The target was a protein-tyrosine-phosphatase from Edaphobacter modestus, shown here as a sequence that may be one domain of it, and the binder was a single-chain minibinder.

Target: MLFVCEHGNVKSLMAASYFNQLAQELRLPFRAVSRGIAPDSTTVPPAIIQGLRADGFDVSSFHPSAVTSSDVSASQRVITIGTVLPVDAQLASAQPKIEQWNDVPPASVGYGATRDSLKRHIKELVEQLDKR

Starting binder: SEQERERARERRIQRRKQQLQDFLRYLQDALRRGLYPAQFTRGNMQGVRNAIRSADRRLANPGDLFDD

Folding the sequences together gives this model.
Amino acid sequence: MLFVCEHGNVKSLMAASYFNQLAQELRLPFRAVSRGIAPDSTTVPPAIIQGLRADGFDVSSFHPSAVTSSDVSASQRVITIGTVLPVDAQLASAQPKIEQWNDVPPASVGYGATRDSLKRHIKELVEQLDKR
Amino acid sequence: SEQERERARERRIQRRKQQLQDFLRYLQDALRRGLYPAQFTRGNMQGVRNAIRSADRRLANPGDLFDD
């Protein structure tokens, strides 16, 4: 599972964290990584570290990585969150494996709203994977 | 220096925004021409618009890396 947001250190990190927790709890054989299209920081913003810590995640040592074509081709599912894959990756990849989440509010508007939106999407995604 | 790093980040954001604007024009044309499934194309257009809004916010508030 590949989660991609614009910068790789907020929404995609949050999504991967909640996905991995829920998948492990349900004993599903899926694990997620997070990437950014255009990372512009080497660290996670402190408010995101604090918010995820309240839910039991320690991301204080996380460093965002730029998405690569190998990341896309190696992943069974690719989830974009308020961004788009590079043109060549979209045109070259199987379109059915790409899912687009464009309704997740920016974390600067409200961390809780972003978290709740991502958790809802994650629950739905894991339910689909669990039925397989 | 810190100023040089900030100006370089701003230039990268501006370049990314220009690429997104160019891609949006391509997607609008692709939608008219039916090159891809329409729902997929419209989803990409919305993703591009979200990414442009993120770039605009970062350019307007250069110290605010919180908005993703």
């Amino acid at each position: 599972m590949l989660f991609v947001c614009e910068h790789g250190n907020v929404k995609s990190l949050m999504a991967a964290s909640y996905f991995n927790q829920l998948a492990q709890e349900l004993r599903l054989p899926f694990r997620a990584v997070s990437r950014g299209i255009a990372p512009d920081s080497t660290t996670v913003p402190p408010a995101i570290i604090q918010g995820l810590r309240a839910d039991g995640f320690d991301v204080s040592s996380f460093h965002p990585s730029a998405v690569t074509s190998s990341d896309v081709s190696a992943s069974q599912r690719v989830i974009t969150i308020g961004t788009v894959l590079p043109v060549d990756a979209q045109l070259a990849s199987a379109q059915p494996k790409i899912e687009q989440w464009n309704d997740v509010p920016p974390a600067s508007v409200g961390y809780g709203a972003t978290r709740d939106s991502l958790k809802r999407h994650i629950k739905e995604l894991v339910e689909q994977l669990d039925k397989r | 220096s810190e100023q040089e790093r900030e100006r370089a980040r701003e230039r990268r954001i501006q370049r990314r925004k220009q690429q997104l604007q160019d891609f949006l024009r391509y997607l609008q044309d692709a939608l008219r021409r039916g090159l891809y499934p329409a729902q997929f194309t419209r989803g990409n257009m919305q993703g591009v618009r979200n990414a442009i809004r993120s770039a605009d916010r970062r350019l307007a508030n250069p110290g605010d890396l919180f908005d993703d």

Nothing here was measured in a laboratory: the structures were computed, and each effect was called from how favorably a structure prediction model rated the interface.

The first variant carried two swaps, R16L and D67H. In the starting binder, R16 on helix 1 formed a salt bridge with target E6 and lay against target I37, while D67, in the C-terminal loop, hydrogen-bonded to target S108. In the R16L/D67H variant, predicted target binding was greatly diminished, and the starting binder remained the incumbent. The model placed neither new side chain with confidence. Leucine cannot replace arginine's charge opposite E6, which may have contributed, but the two swaps were not separated.

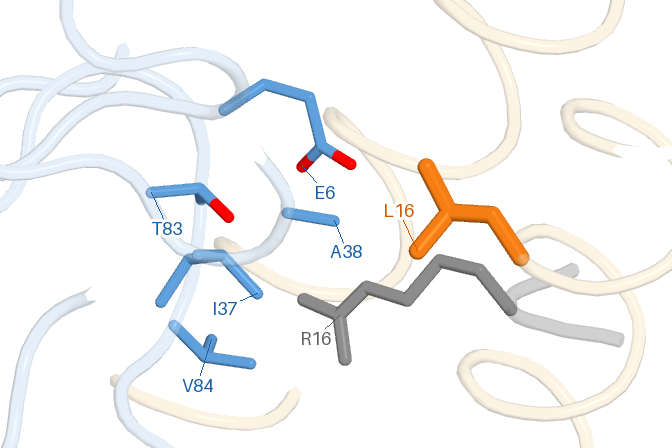
Close-up of the binder swap R16L, old side chain gray and new one orange, with target residues E6, I37, A38, T83 and V84 in blue. In every panel, a dashed line is a polar contact in that particular model; the text follows the consensus of the predictions, so the two can differ.

The second variant paired P37A with L65A, both in loops. P37 made only slight contact with target Q95, and L65 only grazed target S41 and P45. Predicted affinity for the P37A/L65A variant went down sharply, so the incumbent stayed. No reliable placement was obtained for either alanine, and the few contacts of the original residues do not explain so large a drop.

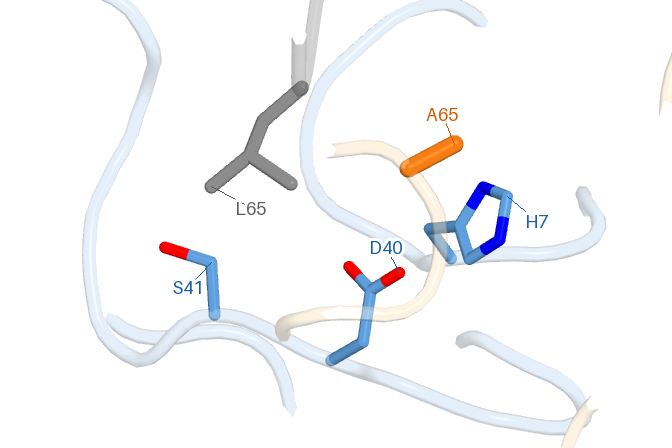
Close-up of the binder swap L65A, with the variant laid onto the earlier design's pose, near target residues H7, D40 and S41.

Next came F40W with S54L, both on helix 2. F40 lay against target Q95, and S54 came only marginally near target H7. With F40W and S54L adopted, the binder was predicted to bind the target about as before, and the incumbent was kept. W40 reached target Q90 and L91 as well as Q95, and L54 packed against target E6 and H7. Meanwhile the side chain of binder N50 exchanged its hydrogen bond to the backbone of target N102 for one to the backbone of G82. The larger side chains gained contacts, but perhaps not net benefit.

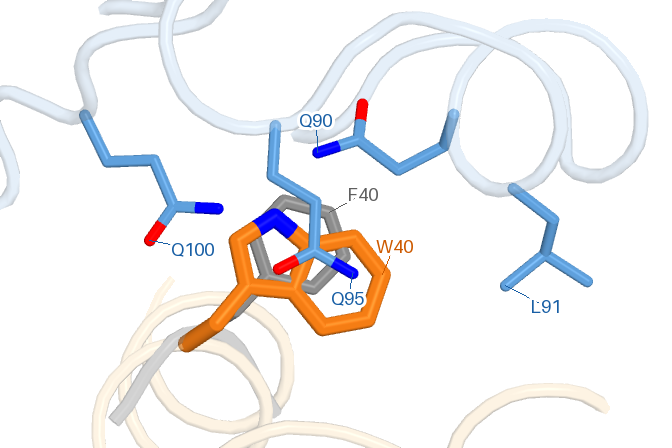
Close-up of the binder swap F40W beside target residues Q90, L91, Q95 and Q100.

The following variant combined R58H with D68S. R58, on helix 2, formed a salt bridge with target D40 and a hydrogen bond with target H7. D68, near the C-terminus, touched target C5, H7, V10 and K11, hydrogen-bonded to H7, and made a backbone hydrogen bond to K11. In the R58H/D68S variant, predicted target binding was greatly diminished; the incumbent was unchanged. H58 still packed on H7 but lost the link to D40, although binder R12 formed a salt bridge there instead. S68 kept the backbone bond to K11 but not the hydrogen bond to H7. Both swaps removed or weakened a charge, a plausible shared cost.

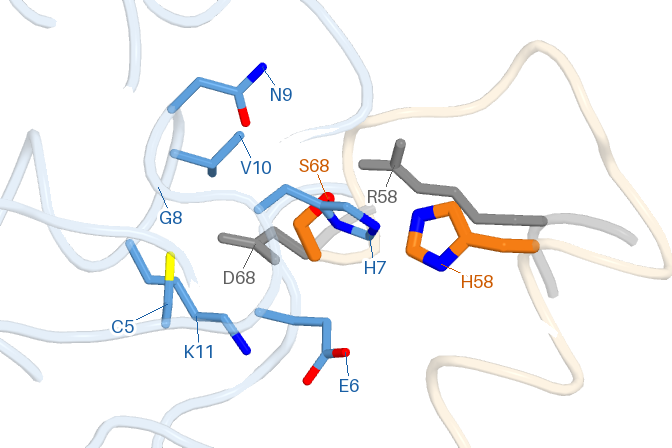
Close-up of the binder swaps D68S and R58H near target residues C5, E6, H7, G8, N9, V10 and K11.

N44K and D67E were then tried together. N44 on helix 2 packed against target V84 and hydrogen-bonded to target Q90, while D67 still hydrogen-bonded to target S108. Predicted affinity for the N44K/D67E variant went down sharply, and the incumbent stayed in place. K44 kept the bond to Q90, packed on Q90 and Q100, and gained a backbone hydrogen bond to Q100. E67 made only slight contacts around S108 and no longer hydrogen-bonded to it. Glutamate has the same charge as aspartate but is longer, so its size may have suited this spot less well; the contribution of N44K remained unresolved.

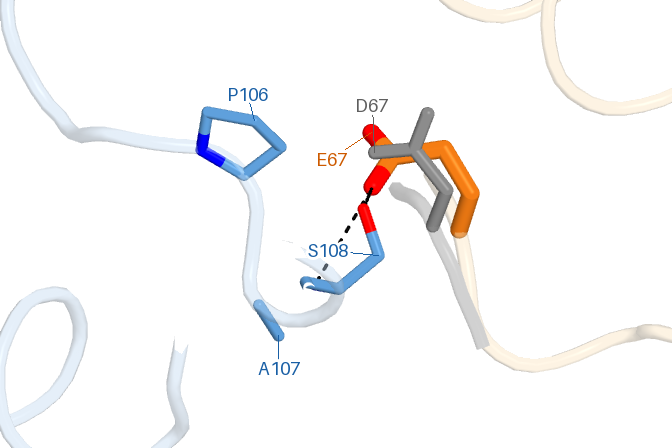
Close-up of the binder swap D67E beside target residues P106, A107 and S108.

A single swap followed: Q46E, on helix 2, where Q46 packed against target N102. With Q46E adopted, the binder was predicted to bind the target more tightly, and this variant became the incumbent. E46 packed against N102 just as the glutamine had. The swap added a negative charge, but the listed contacts show no new partner for it, so the gain went unexplained.

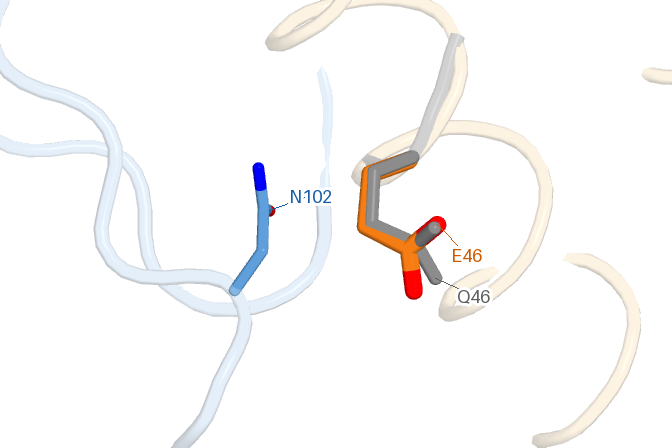
Close-up of the binder swap Q46E beside target residue N102.

On the new incumbent, L20F was combined with F40H. L20 on helix 1 sat at the fringe of target E6 and V84, and F40 packed on target Q95. In the L20F/F40H variant, predicted target binding was greatly diminished, leaving the incumbent as it was. Neither new residue was placed confidently. Histidine is more polar than phenylalanine and may have been a poorer match at position 40, though the added bulk at position 20 could equally have mattered.

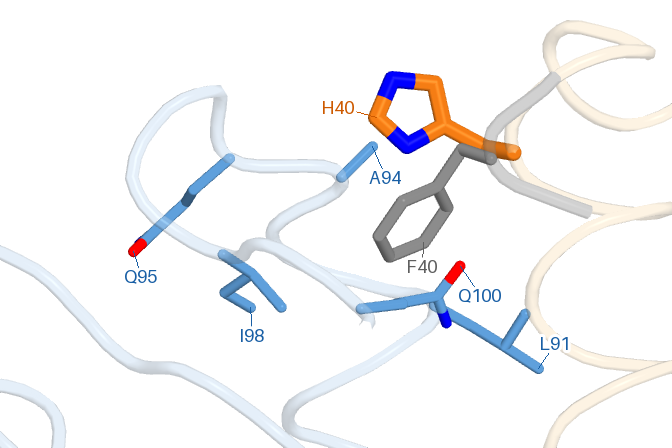
Close-up of the binder swap F40H beside target residues L91, A94, Q95, I98 and Q100.

Position 46 was then revisited alone with E46P, replacing the glutamate that packed against target N102. Predicted affinity for the E46P variant went down sharply, and E46 was retained. The binder settled in a different pose, with P46 only brushing target D88. Proline tends to disrupt the middle of a helix, which probably accounts for much of the change.

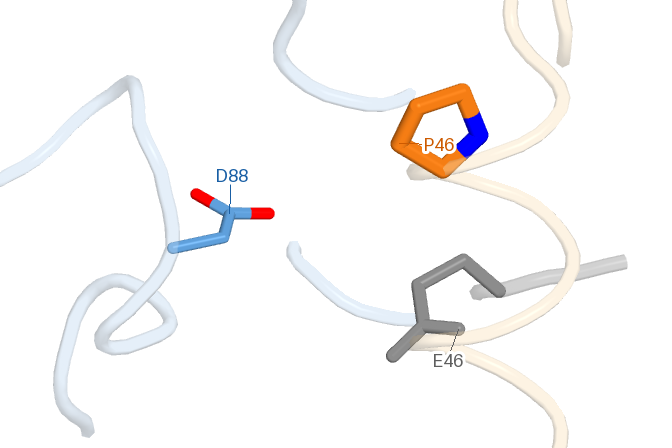
Close-up of the binder swap E46P, with the old binder laid onto the new pose, near target residue D88.

The next pair was I13S and F66Y. I13 on helix 1 just reached target D40, whereas F66, in the C-terminal loop, packed against target P45, A47, I48, A107 and S108. With I13S and F66Y adopted, the binder was predicted to bind the target far more loosely, and the incumbent held. The model gave no dependable position for either side chain. Both swaps added a hydroxyl group, and the one on Y66 may have been unwelcome in largely nonpolar surroundings.

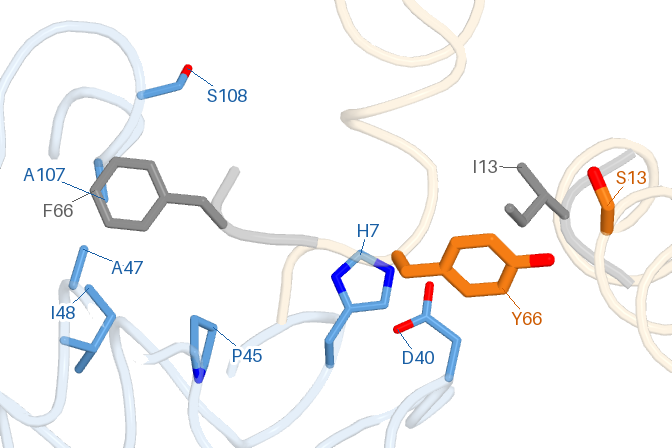
Close-up of the binder swaps F66Y and I13S, with the variant laid onto the earlier design's pose, near target residues H7, D40, P45, A47, I48, A107 and S108.

L20Y and A51V were tried next. L20 lay at the edge of target E6 and V84, and A51 on helix 2 had light contact with target E6 and G82. In the L20Y/A51V variant, predicted target binding was diminished, so the incumbent was not replaced. Y20 packed on and hydrogen-bonded to E6, and V51 packed on E6 and T83. Elsewhere, however, binder V48 lost its packing on V84, N50 its hydrogen bond to the backbone of N102, and F66 its contact with A47. The bulkier side chains may have displaced these neighbors.

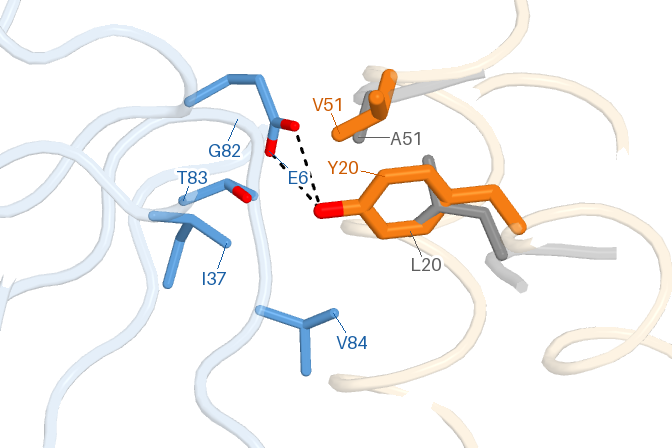
Close-up of the binder swaps L20Y and A51V beside target residues E6, I37, G82, T83 and V84.

The next variant changed adjacent loop residues with F66L and D67N. F66 packed on target P45, A47, I48, A107 and S108, while D67 packed on and hydrogen-bonded to S108. Predicted affinity for the F66L/D67N variant went up, and it became the incumbent. L66 held the same packing contacts and added a backbone-to-backbone hydrogen bond with S108; N67 retained its hydrogen bond to S108. Leucine, smaller but still nonpolar, seemed compatible with this patch, although the gain belongs to the pair.

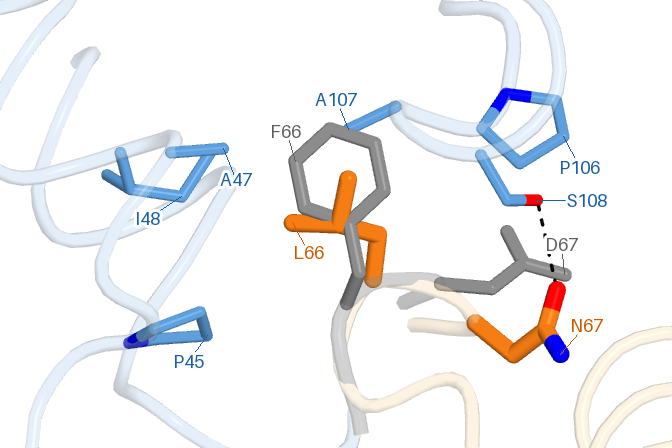
Close-up of the binder swaps F66L and D67N beside target residues P45, A47, I48, P106, A107 and S108.

L27M and A51E followed. L27 on helix 1 only skimmed target L91, and A51 had slight contact with target E6, G82 and T83. With L27M and A51E adopted, the binder was predicted to bind the target far more loosely; the incumbent was retained. M27 had no steady target contact. E51 hydrogen-bonded to T83 and, through its side chain, to the backbone of V84, but it also sat close to E6, and binder R16 lost its salt bridge with E6. Repulsion between the two glutamates probably outweighed the new bonds.

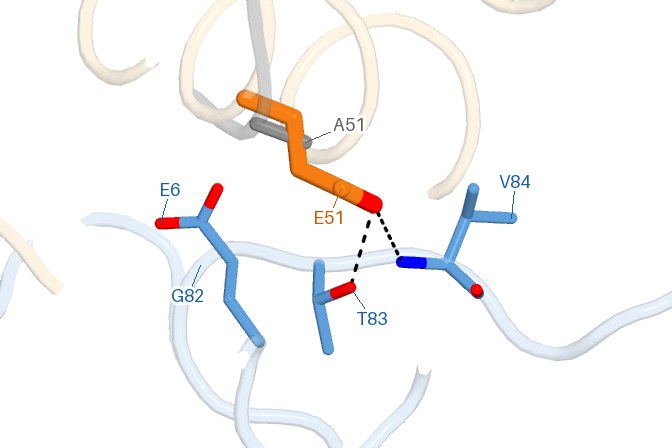
Close-up of the binder swap A51E beside target residues E6, G82, T83 and V84.

Two arginines were then changed together, R16N on helix 1 and R58Q on helix 2. R16 formed a salt bridge with target E6, and R58 formed one with target D40 while also hydrogen-bonding to target H7. In the R16N/R58Q variant, predicted target binding was greatly diminished, and the incumbent stayed. Neither replacement was confidently positioned. Asparagine and glutamine are polar but uncharged, so the loss of positive charge opposite two target acids is a likely reason, without showing which arginine mattered more.

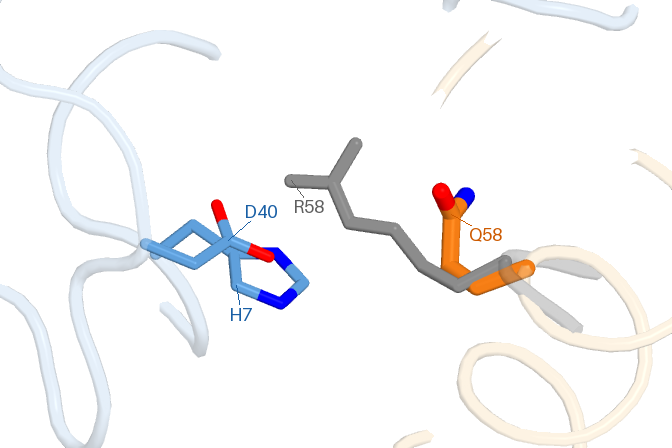
Close-up of the binder swap R58Q, with the variant laid onto the earlier design's pose, near target residues H7 and D40.

F23E and N44A came next. F23 on helix 1 packed on target V84 and L91, and N44 on helix 2 packed on V84. Predicted affinity for the F23E/N44A variant went up, and it took over as the incumbent. The E23 side chain hydrogen-bonded to the backbone of target V87, and A44 made only light contacts. Nearby, binder Y26 packed on V87 and its side chain hydrogen-bonded to the V87 backbone, while L27 also packed on V87. A polar side chain at position 23 may have suited the exposed backbone there, but the two swaps were not tested apart.

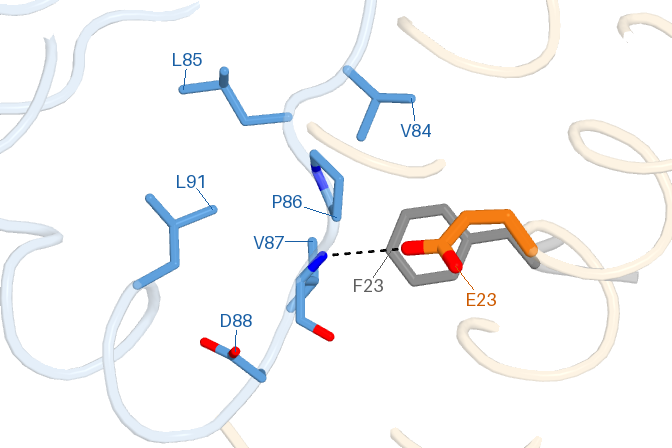
Close-up of the binder swap F23E beside target residues V84, L85, P86, V87, D88 and L91.

I13E and S54G were added to this incumbent. I13 had a marginal contact with target D40, and S54 with target H7. With I13E and S54G adopted, the binder was predicted to bind the target far more loosely, so neither was kept. E13 lay close to target E6, and G54 had no steady target contact. Binder Y26 lost its hydrogen bond to the V87 backbone, and Y36 moved from V87 and D88 to L91. Like charges at E13 and E6 offer one probable cause.

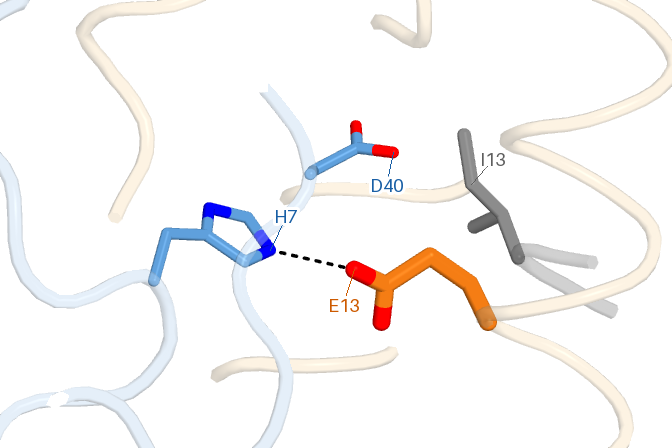
Close-up of the binder swap I13E near target residues H7 and D40.

The next variant joined Y36L to D68F. Y36, in the loop between the helices, packed on target V87, D88 and A92. D68 formed a salt bridge and a backbone hydrogen bond with target K11, and its side chain hydrogen-bonded to the backbone of A107. In the Y36L/D68F variant, predicted target binding was diminished, and the incumbent stood. L36 found no steady contact, and F68 packed on P45 instead of pairing with K11. Binder E23 and Y26 also lost their hydrogen bonds to the V87 backbone. Phenylalanine cannot supply the negative charge that faced K11, a likely part of the cost.

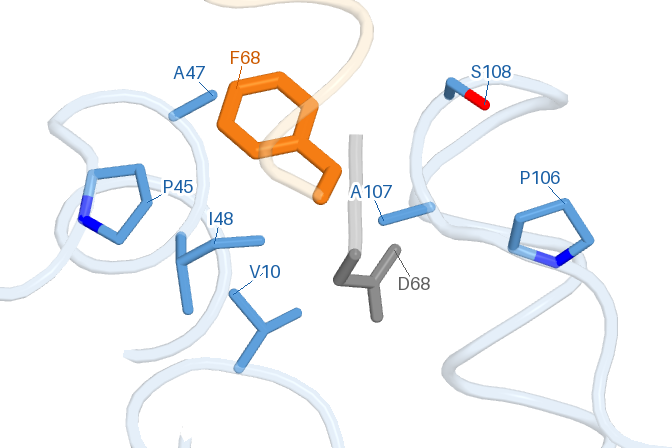
Close-up of the binder swap D68F near target residues V10, P45, A47, I48, P106, A107 and S108.

F40L and N50L were then introduced on helix 2. F40 now packed on target V87, L91, A92, Q95 and I98 and made a backbone hydrogen bond to Q100; N50 packed on G82, and its side chain hydrogen-bonded to the backbone of N102. Predicted affinity for the F40L/N50L variant went down, leaving the incumbent in place. L40 kept only faint contact with L91, while L50 packed on G82 and N102 without the hydrogen bond. Leucine's smaller, nonaromatic side chain probably filled the space around position 40 less well, with the lost polar contact at position 50 a second candidate.

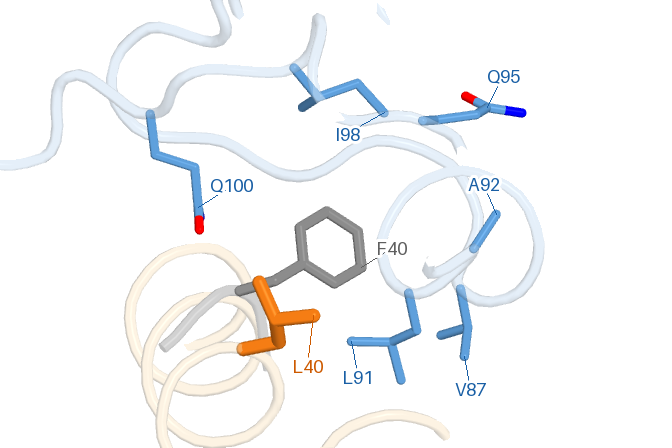
Close-up of the binder swap F40L, made alongside N50L, near target residues V87, L91, A92, Q95, I98 and Q100.

F40L returned with a different partner, E23R. E23 supplied the side-chain hydrogen bond to the V87 backbone, and F40 had the same broad contacts as before. With E23R and F40L adopted, the binder was predicted to bind the target more loosely, and the incumbent persisted. R23 hydrogen-bonded to the backbone of L85 and packed on V87, but L40 packed only on Q95, keeping its backbone bond to Q100. Contacts from binder Y26 and L27 to V87 disappeared. The smaller side chain at position 40 was again a plausible weakness, though E23R may have contributed.

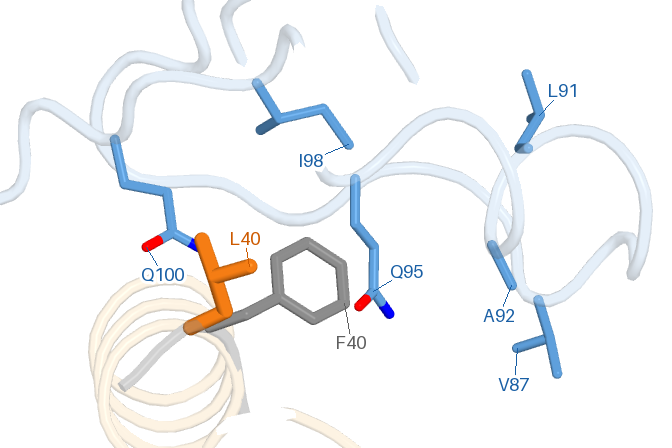
Close-up of the binder swap F40L, made alongside E23R, near target residues V87, L91, A92, Q95, I98 and Q100.

L65A was finally tested by itself, at a loop position where L65 packed on target P45. Predicted affinity for the L65A variant stayed about the same, and the incumbent was left unchanged. A65 still packed on P45, so the smaller nonpolar side chain appeared sufficient.

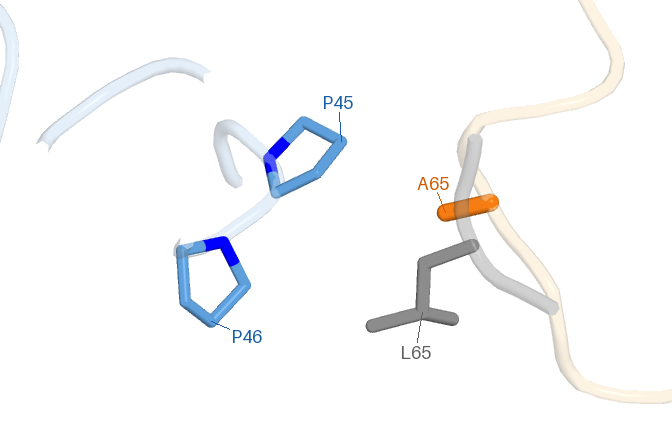
Close-up of the binder swap L65A beside target residues P45 and P46.

The overall best design was therefore the incumbent carrying Q46E, F66L, D67N, F23E and N44A, with predicted binding far stronger than that of the starting binder.

Final binder: SEQERERARERRIQRRKQQLQDELRYLQDALRRGLYPAQFTRGAMEGVRNAIRSADRRLANPGDLLND

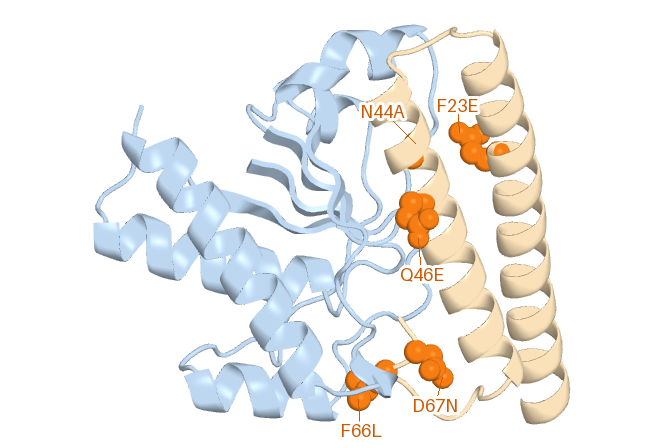
The whole final complex, with the target pale blue, the binder pale orange, and the side chains that differ from the start shown as orange spheres.

The predictions favored a binder that met this target with positive charge at its acids. In the final model, R16 paired with target E6, while R9, R12 and R58 paired with D40. Replacing R16 or R58 with uncharged or weakly charged residues always coincided with a large predicted loss, though never in isolation. Glutamate at position 13 or 51, close to E6, also accompanied large losses and is best avoided.

Around target V87, L91 and Q95, a large aromatic residue at position 40 was favored: tryptophan roughly held its ground in a pair, whereas histidine and leucine appeared only in weaker variants. Y36 and Y26 added contacts near V87, and E23 was favored together with A44. At position 46, single swaps gave clearer guidance: glutamate was better than glutamine, and proline was strongly disfavored.

The C-terminal loop called for a nonpolar residue at position 66, against target P45, A47 and I48, with leucine favored there alongside N67, which hydrogen-bonded to S108. An acid at position 68 suited target K11, while serine and phenylalanine there occurred only in weaker pairs. Position 65 tolerated alanine. Bulkier residues at positions 20 and 51 appeared only in weaker variants, so enlarging those side chains was not supported. Whether the final design binds at all remains unknown.